The target is a Cupin type-2 domain-containing protein from Pseudomonadota.

Target sequence: MLRIGNLFDIERTPGDGERFDTLVAGSNVTIERIVSAGHASPPGFWYDDPRAEWVVLLSGAAVLEFEHDAARHALHAGDHLLIDAHCRHRVAWTDPSVPTVWLAVYHEPERVASSASAPARPS

Starting nanobody (VHH) sequence: EVQLVESGGGLVQPGGSLTLSCAASGFTFSRSVMAWYRQAPGKKRELVAYIQSSGSTDYMKSVKGRFTISRDNAKNSVYLQMNSLRAEDTAVYYCAAIRSHFGVLYWGQGTLVTVSS

Modelled complex:
Amino acid sequence: MLRIGNLFDIERTPGDGERFDTLVAGSNVTIERIVSAGHASPPGFWYDDPRAEWVVLLSGAAVLEFEHDAARHALHAGDHLLIDAHCRHRVAWTDPSVPTVWLAVYHEPERVASSASAPARPS
Amino acid sequence: EVQLVESGGGLVQPGGSLTLSCAASGFTFSRSVMAWYRQAPGKKRELVAYIQSSGSTDYMKSVKGRFTISRDNAKNSVYLQMNSLRAEDTAVYYCAAIRSHFGVLYWGQGTLVTVSS
């Protein structure tokens, strides 16, 4: 069934938590919309995911940090990046005055998929 | 209707042990990072330990080797085993759910741990 949505159709949430909406849940890919408003990773926390993540900031503003890298990475609308599997990172800041809307695409590393699909080929 | 319900707090003597439990409902527990935080009187809330959805764990330096975080995805529960307790471990302990690298989604109500003779 055809479903048409708009990533900027957001309802203000009564609670204070970030909002996550799964848009696509495939065997090799997950696509989520994330809505933040002043949310940030806790001090001392680093996210470590076995999946790679391509993420774009659609509106709002944020700052990312990576454990291996001293630099802070400011993001504005239209900015995107690929975060490799196991690349430890955190969100240092999101703008508390307006919603920050993200689109995240998580995909599996190739080496997991190749063992499942091929019969033994010869020698 | 997300709920995180802590239990297992209480009064214990220095050198003693406690196990904290947190029962979770209303979200996809197996995809969440779960964490324990604590807040001592007059101090800011601080991260104690967390466990990734993959099972990987990390601890603050002062509790490493004494505390163990674990999870049971079948019971939607996370645990904190606290051994060799010290007076400075006295705090309200909070369960937290972190959906992704973008911050804490949900907090529990807290359970008090008091370490004194």
């Amino acid at each position: 069934m055809l479903r048409i949505g708009n990533l900027f159709d957001i309802e203000r949430t009564p609670g204070d938590g970030e909002r996550f909406d799964t848009l696509v849940a495939g065997s090799n890919v997950t696509i989520e919309r994330i809505v933040s408003a002043g949310h940030a990773s806790p001090p001392g926390f680093w996210y470590d995911d076995p999946r790679a993540e391509w993420v774009v900031l659609l509106s709002g503003a944020a700052v990312l940090e990576f454990e291996h890298d001293a630099a802070r990475h400011a993001l504005h609308a239209g900015d995107h990046l690929l975060i490799d599997a196991h690349c430890r990172h955190r969100v240092a800041w999101t703008d508390p005055s307006v919603p920050t809307v993200w689109l995240a695409v998580y995909h599996e590393p190739e080496r997991v998929a190749s063992s499942a699909s091929a019969p033994a080929r010869p020698s | 209707e997300v709920q995180l319900v802590e239990s297992g707090g209480g009064l214990v003597q220095p050198g003693g042990s406690l196990t904290l439990s947190c029962a979770a409902s209303g979200f996809t527990f197996s995809r969440s990072v779960m964490a324990w935080y604590r807040q001592a009187p007059g101090k800011k809330r601080e991260l104690v330990a967390y466990i990734q959805s993959s099972g990987s764990t990390d601890y603050m330096k002062s509790v490493k080797g004494r505390f163990t975080i674990s999870r049971d995805n079948a019971k939607n529960s996370v645990y904190l085993q606290m051994n060799s307790l010290r007076a400075e471990d006295t705090a309200v302990y909070y369960c937290a759910a972190i959906r992704s690298h973008f911050g804490v989604l949900y907090w529990g109500q807290g359970t008090l741990v008091t370490v004194s003779s």

All structures and binding outcomes described here are computed predictions, and none has been tested by experiment.

The first variant is F102Y+G103Y, in the binder's CDR3. F102 lies against target residues E18, F20, I34, V91 and W102, while G103 only grazes target E18, A40 and S41. The pair is predicted to be deleterious, and the starting design remains the current lead. The variant cannot be placed reliably on the target, so its contacts are unknown. A hydroxyl may be unwelcome in the largely nonpolar site around binder position 102, or a ring may be too bulky at 103.

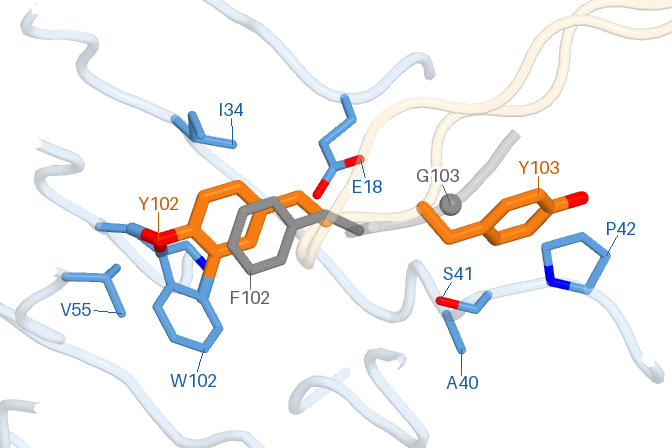
F102Y+G103Y near target E18, I34, A40, S41 and W102, with old side chains in gray, new ones in orange and target residues in blue. Here and below, any dashes link polar atoms that lie close in one sampled model; the text follows the consensus of the predictions, so the two can differ.

S100G+H101P alters the preceding stretch of CDR3. S100 rests on target F20. H101 packs against target Y47, H89 and V91, hydrogen bonds to E53 and H89, and makes a backbone hydrogen bond to S41. This variant is predicted to bind far more tightly and becomes the current lead. G100 makes only light contact with target F45 and Y47. P101 gives up the histidine's bonds to E53 and H89 but keeps the S41 bond and the packing, adding contact with target R90 and a backbone-to-backbone hydrogen bond with V91. Binder Q52 also gains packing against target Y47. Glycine may allow a turn that proline then holds in a well-fitting shape, although neither swap is tested alone.

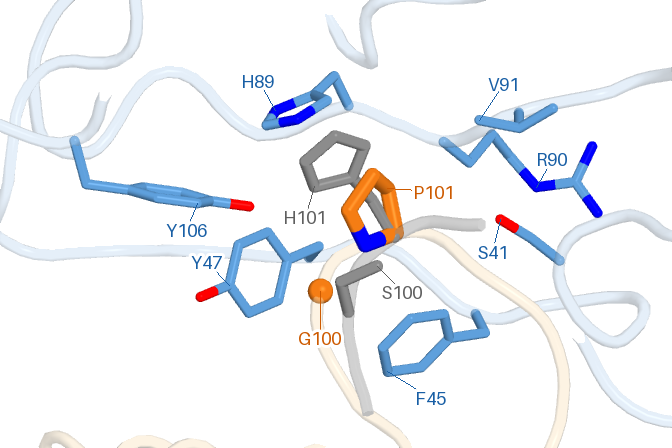
S100G+H101P with target S41, F45, Y47, H89, R90 and V91.

S53V+G100L enlarges two lightly engaged residues: S53 in CDR2 brushes target P50, and G100 brushes target F45 and Y47. Predicted affinity is much lower, and both swaps are discarded. No dependable bound structure emerges. One plausible reading is that position 100 has little room for a bulky side chain or needs glycine's backbone freedom, though valine at 53 could also contribute.

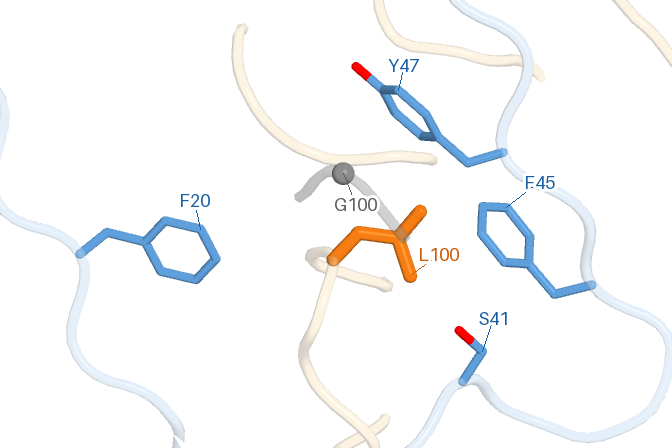
G100L with target F20, S41, F45 and Y47.

G103A+L105S changes the far end of CDR3. In the current lead, G103 makes a backbone hydrogen bond to target E18, and L105 lies against target F20. The pair is expected to help, and both swaps are carried forward. A103 retains the E18 bond and adds packing against target H39, while S105 only skims F20. The added methyl group may fill a small space or steady the loop, but its effect cannot be separated from that of the serine. Close contact between position 105 and target F20 appears dispensable.

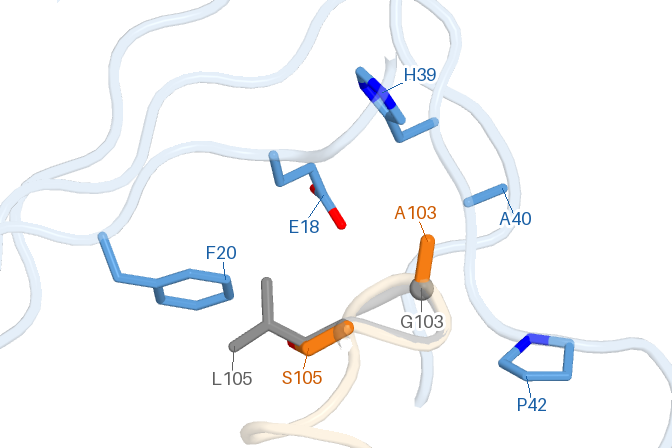
G103A+L105S with target E18, F20, H39, A40 and P42.

In D58S+G100V, the CDR2 aspartate being replaced forms a salt bridge with target R88, and the glycine sits at the edge of target F45 and Y47. The result is a much poorer predicted binder, so the current lead stands. The variant has no well-defined position on the target. Serine cannot supply the charge that pairs with R88, and a beta-branched valine may distort the CDR3 turn. Either could account for the loss.

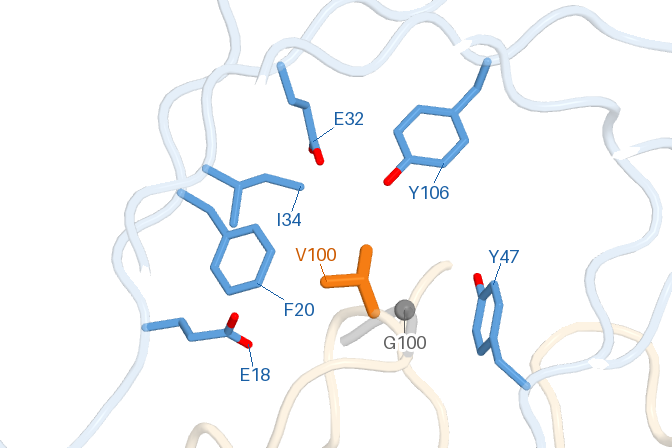
G100V with target E18, F20, E32, I34 and Y47.

Y50H+P101L changes both CDR2 and CDR3. Y50 packs against target F45 and hydrogen bonds to the backbone of W46. P101 nestles among target Y47, H89, R90 and V91, with backbone hydrogen bonds to S41 and V91. These swaps are expected to hurt badly and are not kept. With no trustworthy model of the complex, the cause is uncertain. Histidine may be too short to reproduce the tyrosine's hydrogen bond, while leucine removes the backbone restraint of proline and demands more space.

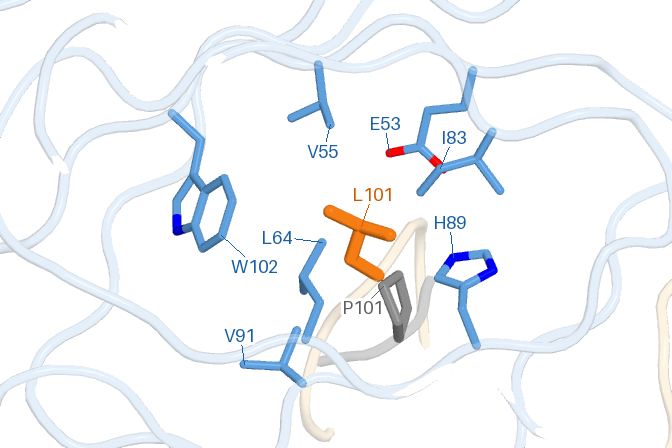
P101L with target E53, V55, H89, V91 and W102.

R31H+I98V replaces a CDR1 arginine that lies near the like-charged target R51, along with a CDR3 isoleucine that rests on target F45. The variant is predicted to bind more weakly, leaving the current lead in place. H31 has no persistent contact with the target, and V98 still meets F45. Any relief of charge repulsion is evidently not enough. The smaller valine may cover F45 less well, or the arginine may contribute more than its proximity to R51 suggests.

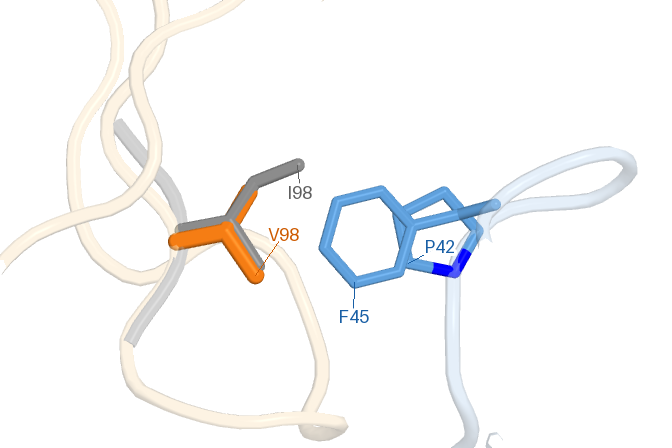
I98V with target P42 and F45.

R31Y+Y50V again replaces the arginine near target R51, this time together with the tyrosine that engages target F45 and the W46 backbone. Predicted affinity is far lower, and neither swap is adopted. Y31 finds no stable partner. V50 still contacts F45 but has no hydroxyl to bond with W46. Loss of that bond and of the broad aromatic face is a likely cause, although the removal of R31 may share the blame.

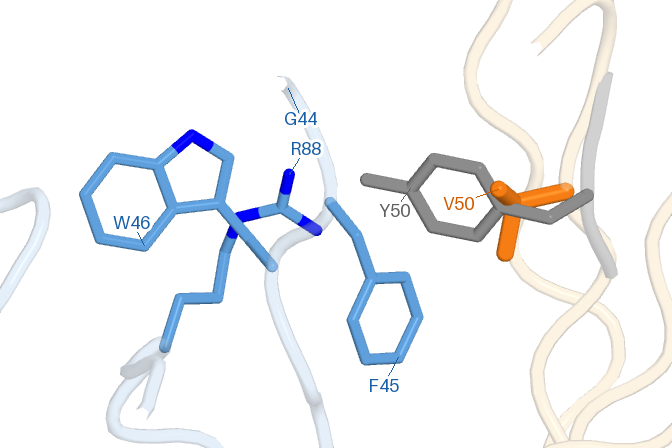
Y50V with target G44, F45, W46 and R88.

G100F+A103I places large hydrophobic side chains at two CDR3 positions. G100 lightly touches target F45 and Y47, and A103 contacts target H39 while bonding through its backbone to E18. The combination is predicted to be strongly deleterious and is dropped. No reliable binding arrangement is found. Crowding is a reasonable inference, since the space that accepts a methyl group at 103 need not accept isoleucine, and phenylalanine is a drastic replacement for glycine.

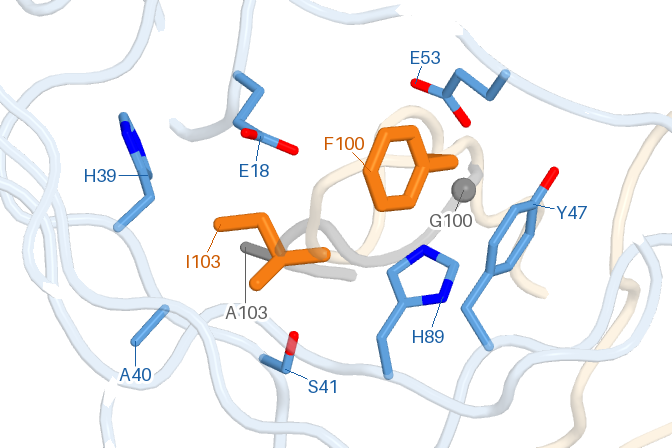
G100F+A103I with target E18, H39, S41, Y47 and H89.

Y50I+D58Y acts on CDR2 alone, where Y50 contacts target F45 and the W46 backbone and D58 pairs with target R88. This variant is predicted to bind much more weakly, and the current lead is retained. Its placement is too uncertain to assign contacts. Isoleucine cannot form the tyrosine's hydrogen bond, nor tyrosine the aspartate's salt bridge, so CDR2 probably loses much of its polar attachment.

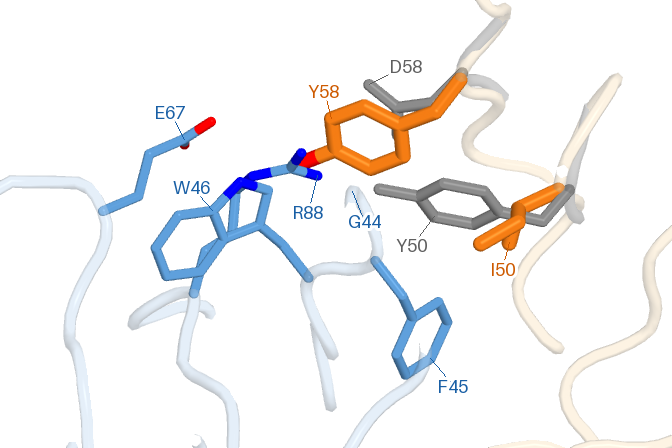
Y50I+D58Y laid onto the earlier design's pose, with target G44, F45, W46, E67 and R88.

V33T+S53T introduces a threonine into each of CDR1 and CDR2. V33 sits against target F45 and Y47, whereas S53 has no consistent target contact in the current lead. The variant is a better predicted binder and takes over as the current lead. T33 keeps the packing with F45 but not with Y47, and T53 makes no lasting contact. The contacts do not explain the gain, and it cannot be assigned to either swap.

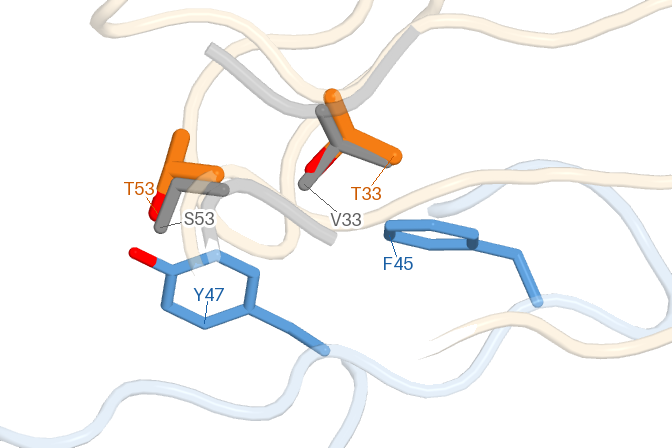
V33T+S53T with target F45 and Y47.

Y50L+D58E returns to the tyrosine that engages target F45 and W46 and the aspartate that pairs with target R88. The pair is expected to hurt substantially and is set aside. E58 preserves the salt bridge and L50 still touches F45, but the hydrogen bond to W46 disappears, as does the packing of binder framework residue L47 against F45. Because the charge pair survives, suspicion falls mainly on the loss of tyrosine, though the longer glutamate may also shift the fit.

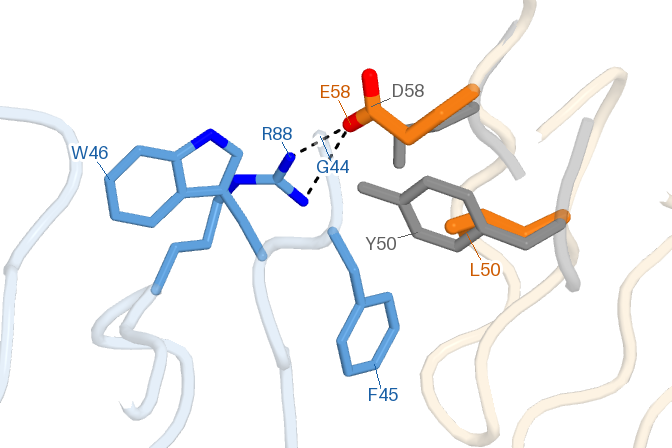
Y50L+D58E with target G44, F45, W46 and R88.

P101S+F102A changes the middle of CDR3. P101 contacts target Y47, H89, R90 and V91 and has a backbone bond to S41, while F102 is surrounded by target E18, F20, I34, V91 and W102. A far poorer predicted binder results, and the current lead is unchanged. The prediction settles on no clear binding mode. Removing both rings probably strips away much of the loop's nonpolar contact and leaves it more flexible.

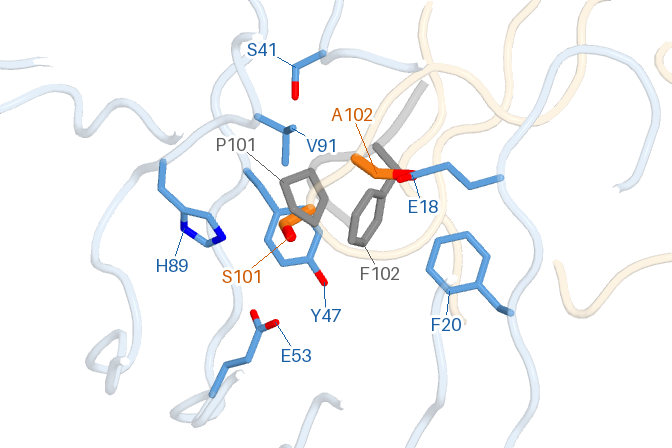
P101S+F102A with target E18, F20, S41, Y47, H89 and V91.

R99F+P101Q replaces the same proline, seated against target Y47 and H89 to V91, together with R99, which lies along target F20 and forms a salt bridge with E32. The swaps are predicted to be highly deleterious and are not carried forward. New contacts cannot be read with confidence. Phenylalanine might still meet F20 but cannot pair with E32, and a flexible, polar glutamine is unlikely to mimic the compact proline ring.

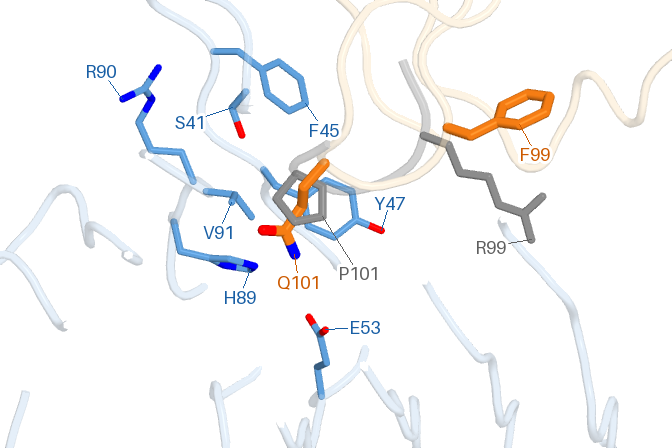
R99F+P101Q with target S41, F45, Y47, H89, R90 and V91.

S32Y+T33V changes adjacent CDR1 residues, restoring the original valine at 33. S32 has no regular contact with the target, and T33 rests on target F45. Predicted affinity is higher, making this variant the current lead. V33 again packs against both F45 and Y47, while Y32 has no persistent target partner. The regained Y47 contact is not a sufficient explanation, since an earlier variant improved while losing it. Tyrosine may instead act indirectly on loop shape, but no variant isolates it.

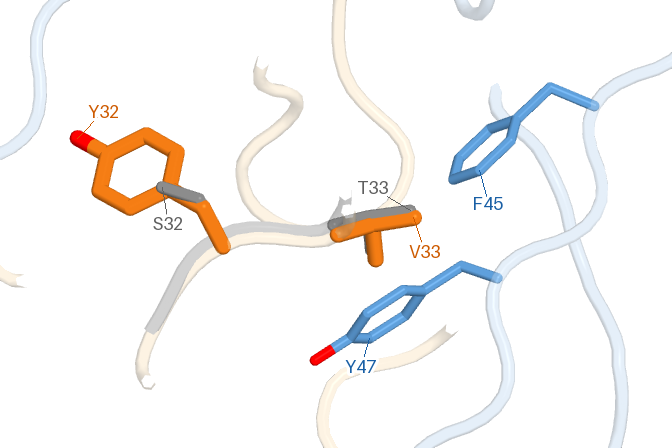
S32Y+T33V with target F45 and Y47.

T53V+G100L replaces a threonine that now grazes target P50 and the glycine that grazes target F45 and Y47. The variant is predicted to bind far more weakly, so neither swap is retained. It yields no credible bound structure. The result echoes S53V+G100L, and the large losses in variants carrying valine or phenylalanine at 100 point to the glycine as the common factor, although each also carries a second swap.

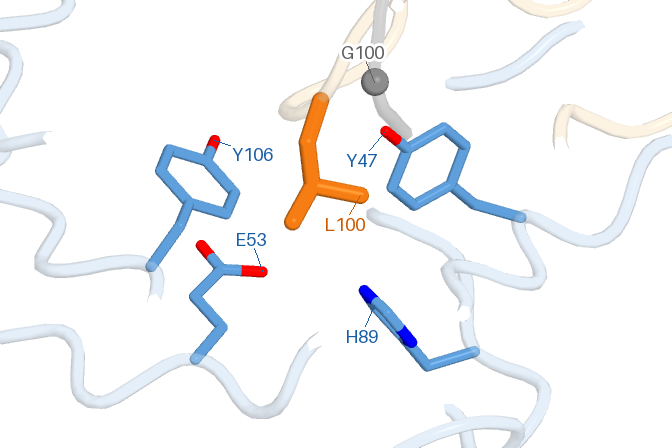
G100L with target Y47, E53, H89 and Y106.

The best design overall is the one produced by S32Y+T33V. It differs from the start by S32Y+S53T+S100G+H101P+G103A+L105S, has a confidently modelled interface, and is predicted to bind far more tightly than the starting nanobody.

Final sequence: EVQLVESGGGLVQPGGSLTLSCAASGFTFSRYVMAWYRQAPGKKRELVAYIQTSGSTDYMKSVKGRFTISRDNAKNSVYLQMNSLRAEDTAVYYCAAIRGPFAVSYWGQGTLVTVSS

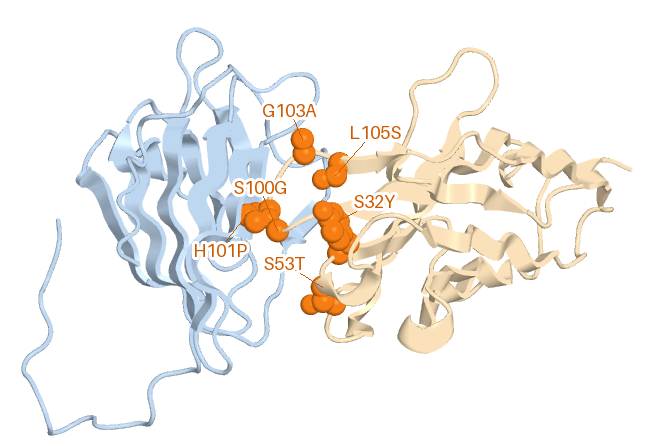
The whole final complex, with the target in pale blue, the binder in pale orange and the side chains that differ from the start as orange spheres.

Against this target, the predictions favor a CDR3 that presents nonpolar rings between small residues. Binder G100 and P101, introduced together in the largest gain, place the proline against target Y47, H89, R90 and V91 with a backbone bond to S41. F102 supplies an aromatic ring for the site lined by target F20, I34, V91 and W102. On either side, R99 offers a positive charge to target E32, and a small residue such as alanine at 103 keeps a backbone bond to target E18. Position 105 does not appear to need a large hydrophobic side chain.

The predictions also favor enclosing target F45 with binder V33, L47, Y50 and I98, with threonine tolerated at 33. Polar contacts border this patch: binder Y50 and Q52 bond to the target backbone at W46, Q52 also bonds to target D48, and the acidic D58 pairs with target R88. Binder R31 seems worth keeping despite nearby target R51, as it forms a salt bridge with target E32 in the final model. Binder Y32 and T53 accompany gains without a clear role at the interface.

Because every swap is made in a pair, the cautions for single positions are inferences. The predictions disfavor bulky side chains at binder positions 100 and 103, replacement of P101 or F102, histidine or aliphatic residues in place of Y50, and loss of the charges at 58 and 99.